Side-chain swaps in a minibinder against excinuclease ABC subunit C

The target is excinuclease ABC subunit C from Bacteroidota, possibly a single domain of it: MFVAYIIRSQVDKSYYIGHSSDIHKRLEYHNLGLSKYTSKKIPWELVYIEIFQNKKEANHRELFLKKQRNRSFYTRLISTDSNQIHLIEREEF

The starting 83-residue minibinder: MKKELNILLYKEGDSFVLFYRGNDVPDLNVLKEKGKELKSVKKGDYSAGIIEFPLKDFEEVKKLIREIAKKNPDVKFIVLTLQ

A model of the two together, with the target as the first chain:
Amino acid sequence: MFVAYIIRSQVDKSYYIGHSSDIHKRLEYHNLGLSKYTSKKIPWELVYIEIFQNKKEANHRELFLKKQRNRSFYTRLISTDSNQIHLIEREEF
Amino acid sequence: MKKELNILLYKEGDSFVLFYRGNDVPDLNVLKEKGKELKSVKKGDYSAGIIEFPLKDFEEVKKLIREIAKKNPDVKFIVLTLQ
């Protein structure tokens, strides 16, 4: 199982796009400051997930999303049915 | 605007992991004492950490999270649970 994902910085609301076979470890990686690309804008919130059966598809999706380089596109995409983030149980207190 | 504490819960073998991160994180000592803190980082006001618990304690830990949230009404707790 492979995932294309989008995280959003709580510092400046910028987006970062990636793919991973292990989304929880990837989220730890970004928020523990281990990535030179994302460490300056911690914390990062997971806002988009799209699940694929193979890495090639997830990578192609990641590259497509990166090529858009358009904040409005990502904001709209997050609100569409393609976003599978609802498969993750979420509670707010 | 409320401050936010983000918590991710996920299973790992016979354990589960609590990954927390946020700015001005409230006192989590009840969780840290009950579990085993595997890693933590602090950078300015930002804190993040990983605490491991036996899987049997999952519901008790969720109850503790809710209790901490009640004691910190100025903090919005966002809890994601991976199946």

All structures and binding effects here are computed predictions, not experimental measurements.

Which bin fits the binder mutant E12V with R21E: stronger, weaker or unchanged? Much weaker, by prediction. In the starting design, binder Glu12 forms a salt bridge with target Lys25, and binder Arg21 rests against target Asn31. The mutant cannot be placed reliably on the target, so its contacts are unknown. Valine cannot keep the salt bridge, however, and position 21 reverses its charge, so either swap could be costly.

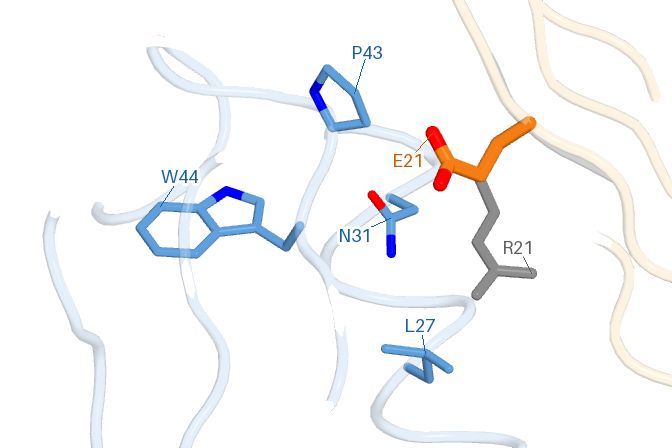
R21E laid onto the earlier design's pose, with the old side chain gray, the new one orange, and target Leu27, Asn31, Pro43 and Trp44 blue. Dashes in these pictures mark polar contacts in a single prediction; the text counts only contacts that most of the models share.

Will Y46V with F77N let the binder engage the target more strongly? No, far less strongly than the starting design, the prediction says. Binder Tyr46 hydrogen-bonds to the backbone of target Asn31 and lies against target Ile42 and Pro43. Binder Phe77 meets target Phe93 through both packing and a backbone hydrogen bond. No dependable complex emerges, plausibly because the smaller side chains cannot replace the aromatic rings.

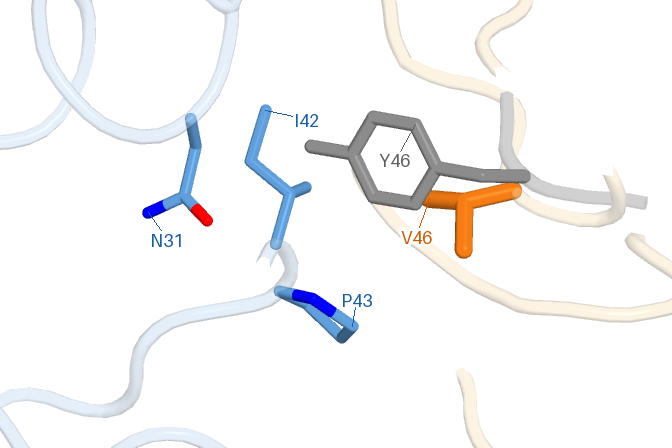
Y46V laid onto the earlier pose, beside target Asn31, Ile42 and Pro43.

Is R66W with I78Q predicted to improve on the starting design? Yes, it is an improvement. On the binder's second helix, Arg66 lies against target Phe93, whereas Trp66 only grazes it. On its fifth strand, Gln78 settles against target Arg90, which Ile78 hardly reaches. The binder also shifts, and its Tyr10 trades hydrogen bonds with target Lys25 and Glu28 for one with Asp22. Neither swap can be credited alone, and both carry forward in the best design so far.

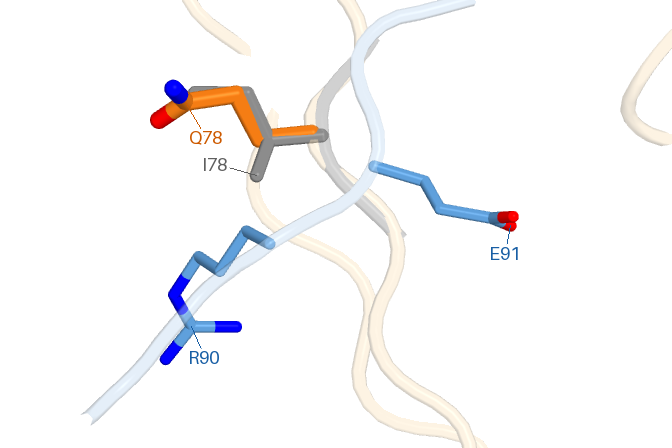
I78Q near target Arg90 and Glu91, with the old binder laid onto the new pose.

Does R21W with V41L weaken the interaction? Yes, the computed interaction weakens sharply. In the best design so far, binder Arg21 touches target Glu28 and Asn31 and forms a salt bridge with Glu28, though it sits near the like charge of target Arg90. Binder Val41 nestles against target Leu32 and Ile42. The mutant has no reliable placement, which could reflect the lost salt bridge or crowding by either larger side chain.

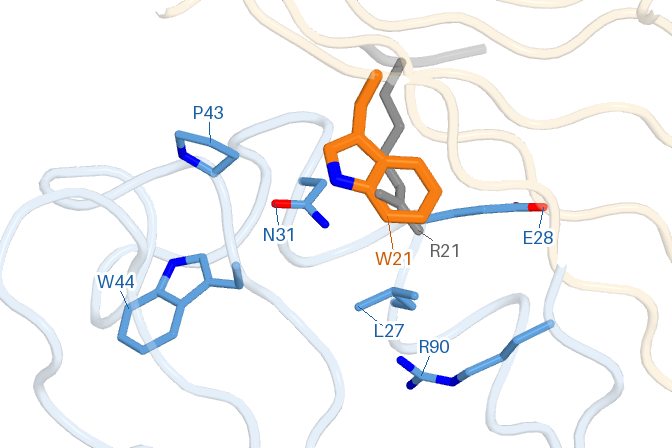
R21W among target Leu27, Glu28, Asn31, Pro43, Trp44 and Arg90.

Where does I7V with Y46D belong: stronger binder, weaker binder or no change? It is a far weaker predicted binder, with no trustworthy pose. Binder Ile7 only brushes target Arg90, while binder Tyr46 covers target Asn31, Ile42 and Pro43. A short, charged aspartate seems ill suited to that largely nonpolar patch, although I7V may contribute too.

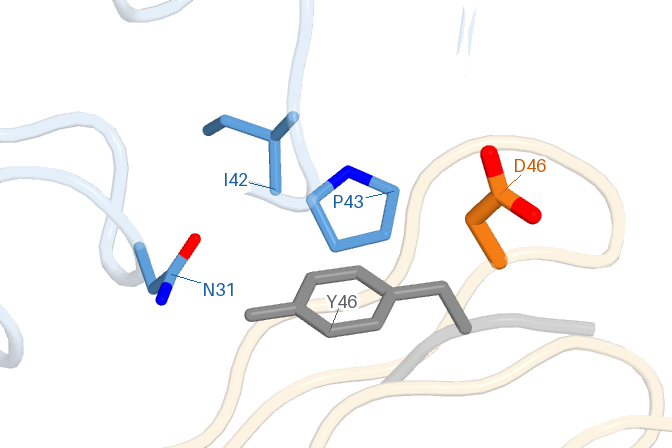
Y46D beside target Asn31, Ile42 and Pro43.

Will R21T with V41L make the binder hold the target more strongly? No, it is expected to hold much less strongly, and its position is uncertain. Threonine cannot reproduce the salt bridge from binder Arg21 to target Glu28. Leucine again replaces the compact binder Val41 beside target Leu32 and Ile42, but both V41L mutants also remove Arg21, so the cause remains open.

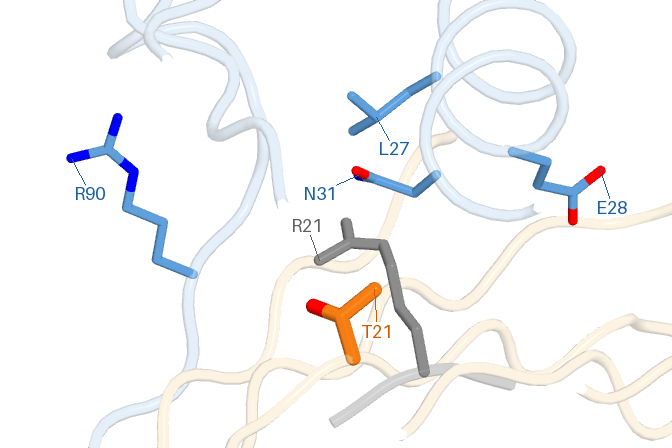
R21T with target Leu27, Glu28, Asn31 and Arg90.

Is V41M with I50W predicted to improve on the best design so far? No, it is a large step backward. Binder Val41 and Ile50, on the third and fourth strands, both touch target Leu32. No convincing complex is found, and a reasonable inference is that the longer methionine and bulky tryptophan overfill the space around that leucine.

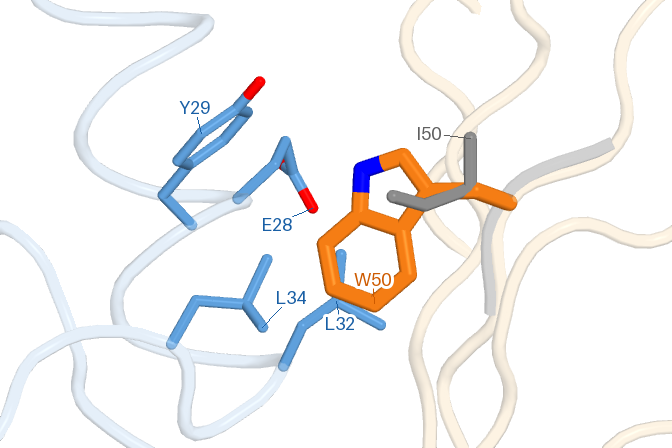
I50W laid onto the earlier pose, near target Glu28, Tyr29, Leu32 and Leu34.

Does R21L with Y46F loosen the binder's hold? Yes, the modelled hold is far weaker. Binder Leu21 still touches target Asn31 but gives up the salt bridge to target Glu28. Binder Phe46 keeps its contact with target Pro43, while losing Ile42 and the hydrogen bond to the Asn31 backbone. This suggests that tyrosine's hydroxyl matters as well as its ring, though the two swaps are not separated.

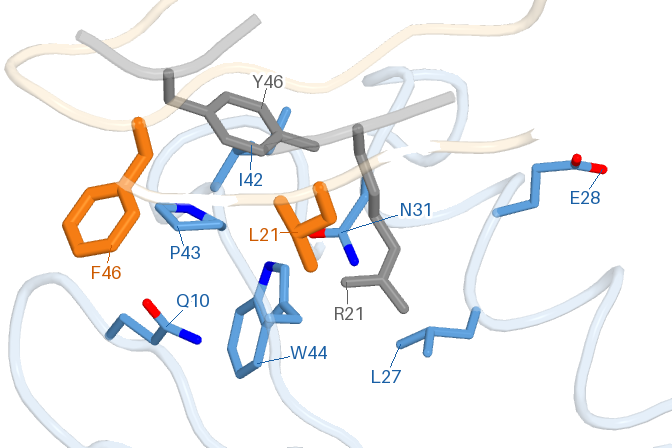
Y46F and R21L with target Gln10, Leu27, Glu28, Asn31, Ile42, Pro43 and Trp44.

Should Y46V with W66M be sorted as stronger, weaker or unchanged? Much weaker, according to the prediction, which yields no reliable pose. Binder Trp66 has only a glancing contact with target Phe93 to lose. The likelier cause is at binder position 46, where valine lacks tyrosine's reach toward target Ile42 and Pro43 and its hydroxyl for the Asn31 backbone.

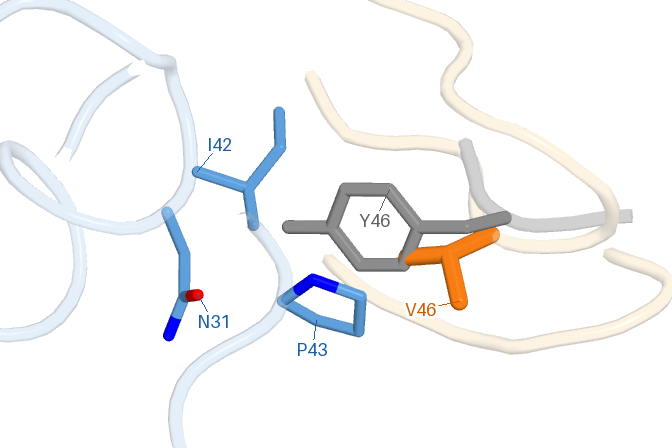
Y46V overlaid on the earlier pose, with target Asn31, Ile42 and Pro43.

Will L8S with A48W let the binder engage more strongly? No, predicted engagement falls steeply, and the new contacts cannot be established. Binder Leu8 lies against target His24 and Glu28, and binder Ala48 against target Leu32. Serine may leave a gap along this target helix, while tryptophan may be too large for a space that suits a methyl group.

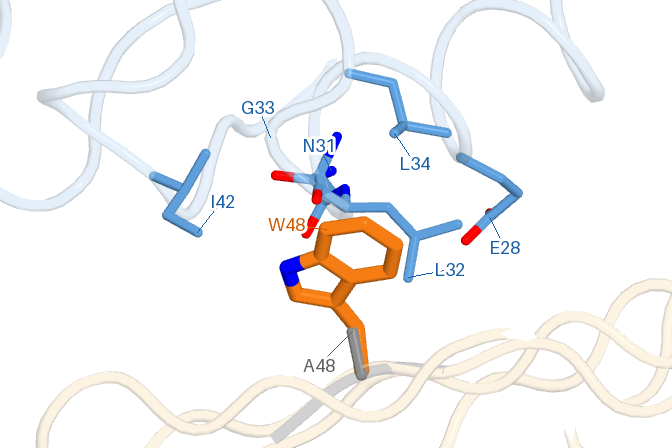
A48W laid onto the earlier pose, among target Glu28, Asn31, Leu32, Gly33, Leu34 and Ile42.

Would F19N with L80H be a predicted improvement? No, it is a major setback. Binder Phe19 spans target Glu28, Tyr29 and Leu32, but Asn19 reaches only Glu28. Binder His80 touches target His24, as Leu80 does. Elsewhere, binder Tyr10 loses target Asp22, and binder Lys43 exchanges a hydrogen bond to the backbone of target Ile42 for simple packing. Reduced nonpolar coverage of the target helix is a plausible part of the loss.

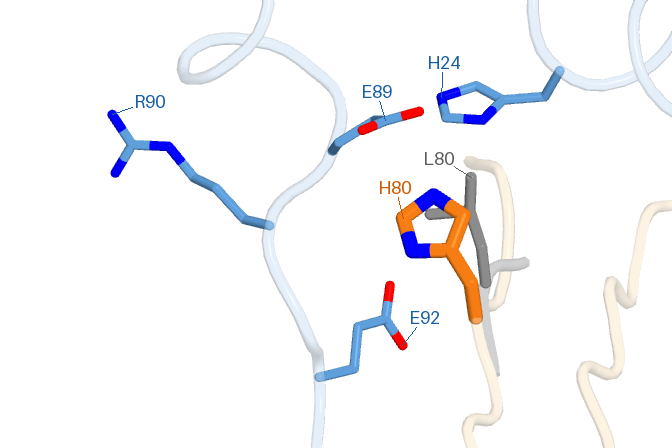
L80H with target His24, Glu89, Arg90 and Glu92.

Does Y10R with L80E weaken the interaction? Yes, greatly, in the prediction. Binder Arg10 forms a salt bridge with target Asp22, replacing tyrosine's hydrogen bond there and its packing against Asp22 and Lys25. Binder Glu80 pairs with target Arg90 instead of touching His24, and binder Gln78 loses its contact with that arginine. The new salt bridges apparently do not repay the lost contacts, perhaps because charged groups must shed water to pair.

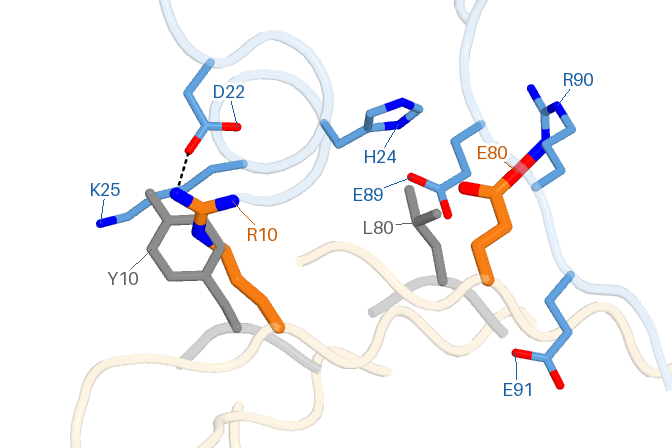
L80E and Y10R with target Asp22, His24, Lys25, Glu89, Arg90 and Glu91.

Which bin takes R21F with W66I: stronger, weaker or no change? Essentially no change is predicted. Binder Phe21 gives up the salt bridge to target Glu28, but avoids the like charge of Arg90 and lies against Asn31 and Pro43. Binder Ile66 meets target Phe93 more fully than Trp66 does, and the pose shifts. Gains and losses seem to cancel, so the best design so far keeps Arg21 and Trp66.

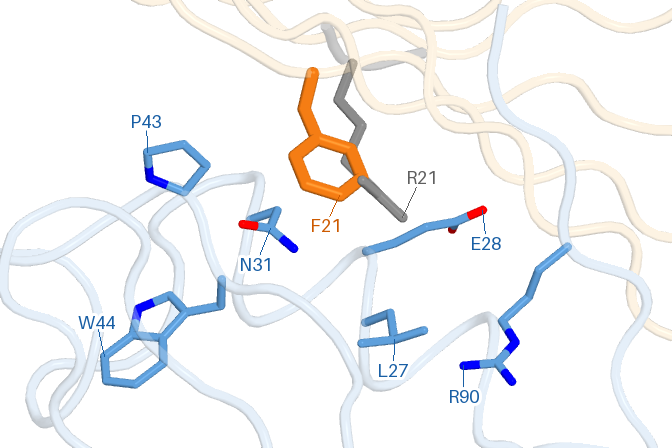
R21F among target Leu27, Glu28, Asn31, Pro43, Trp44 and Arg90.

Will Y46S with W66M let the binder grip more strongly? No, the computed grip is far weaker, with no dependable placement. Serine has a hydroxyl, but is probably too short to reach the backbone of target Asn31 or cover Ile42 and Pro43 as binder Tyr46 does. A cost from W66M, near target Phe93, cannot be excluded.

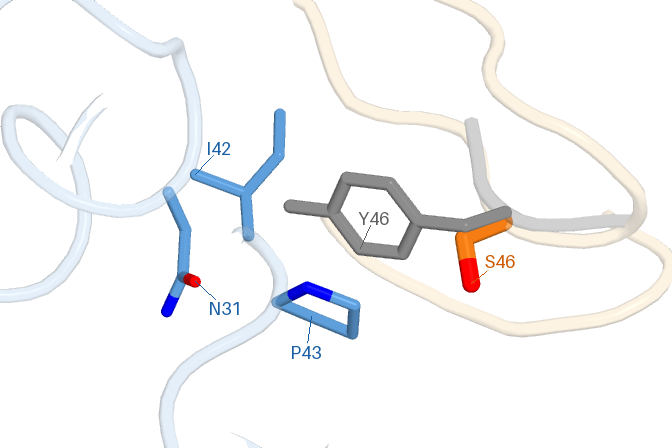
Y46S laid onto the earlier pose, beside target Asn31, Ile42 and Pro43.

Is F19K with F77Y expected to improve on the best design so far? No, it falls far behind, and its binding position is unresolved. Lysine puts a charge where binder Phe19 covers target Glu28, Tyr29 and Leu32, and any attraction to Glu28 may not make up for the ring. F77Y adds a hydroxyl to the binder ring beside target Phe93, with an unknown effect of its own.

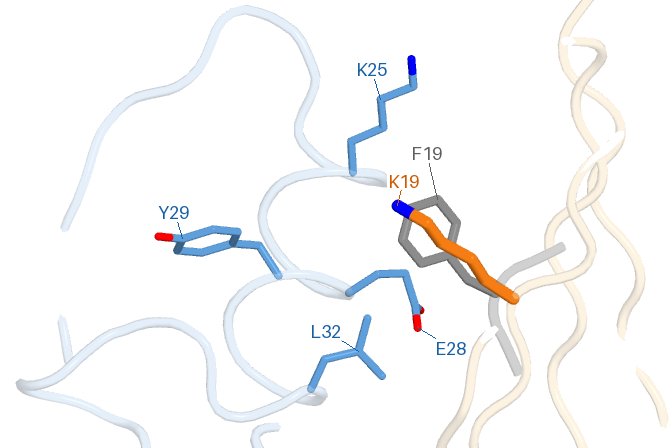
F19K with target Lys25, Glu28, Tyr29 and Leu32.

Does R21W with Q78I weaken the interaction? No, the predicted interaction tightens, and this mutant becomes the best design so far. Binder Trp21 lies against target Asn31 and Pro43 and hydrogen-bonds to Asn31 and the backbone of Trp44. Arginine's salt bridge to target Glu28 goes, along with its like-charge encounter with Arg90. Binder position 78 returns to isoleucine and only skims the target, while the pose shifts and binder Glu4 gains a hydrogen bond to target Gln10.

Tryptophan offers a broad ring plus a hydrogen-bond donor that phenylalanine lacks, which may explain its fit. Its earlier poor showing now casts suspicion on V41L, although that mutant also differs at position 78.

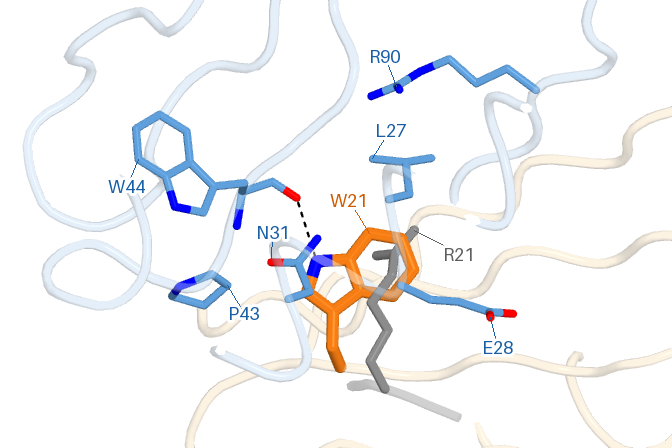
R21W with target Leu27, Glu28, Asn31, Pro43, Trp44 and Arg90.

Does L8I with F19W count as a stronger binder, a weaker binder or no change? It is predicted to be far weaker, so neither swap is kept. In the best design so far, binder Leu8 touches target His24 and Leu27, and binder Phe19 touches target Glu28, Asn31 and Leu32. Both swaps preserve hydrophobic character, yet no reliable complex results, suggesting that side-chain shape matters along this target helix.

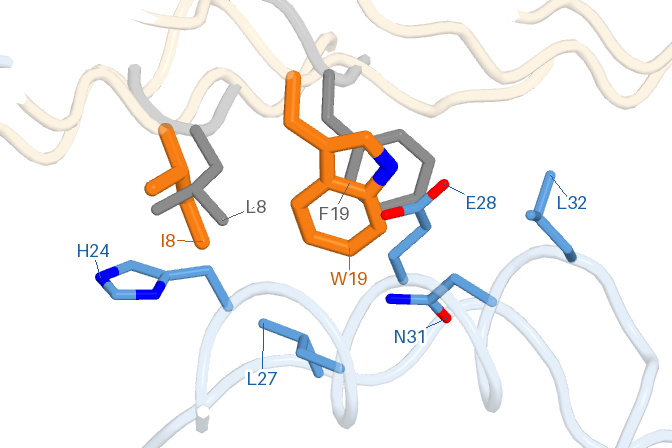
F19W and L8I with target His24, Leu27, Glu28, Asn31 and Leu32.

The best design overall carries R21W and R66W, with I78Q having been reversed. It has a confidently modelled interface and is predicted to be far better than the starting design.

Its sequence: MKKELNILLYKEGDSFVLFYWGNDVPDLNVLKEKGKELKSVKKGDYSAGIIEFPLKDFEEVKKLIWEIAKKNPDVKFIVLTLQ

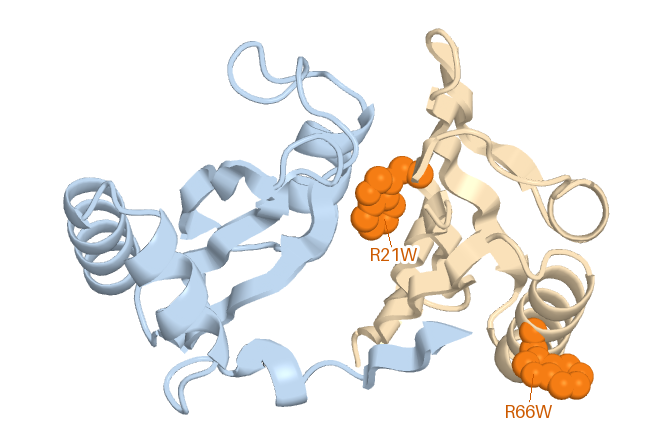
The whole final complex, with the target pale blue, the binder pale orange, and the changed side chains Trp21 and Trp66 as orange spheres.

The predictions favor a binder that pairs with the target's last strand while covering its helix from His24 to Leu32. Binder Phe77, Val79 and Thr81 make backbone hydrogen bonds to target Phe93, Glu91 and Glu89. Binder Lys62 and Lys76 meet that strand's glutamates, and binder Leu80 lies against target Leu46, Ile88 and Arg90. Binder Trp66 rests on target Phe93, though isoleucine may also serve there. Several of these positions are never varied, so their roles rest on the modelled structure alone.

At the target helix and the nearby Ile42 and Pro43 loop, the predictions favor rings that also hydrogen-bond: tryptophan at binder position 21, accompanied by Ile78, and tyrosine at 46. They also favor keeping binder Leu8, Tyr10 and Phe19 against the helix, and Val41, Ala48 and Ile50 around target Leu32. Because every mutant pairs two swaps, the cautions are inferences: avoid replacing binder Tyr46, adding bulk around target Leu32, reshaping the side chains at binder positions 8 and 19, or trading nonpolar packing for polar groups, even when a new salt bridge can form.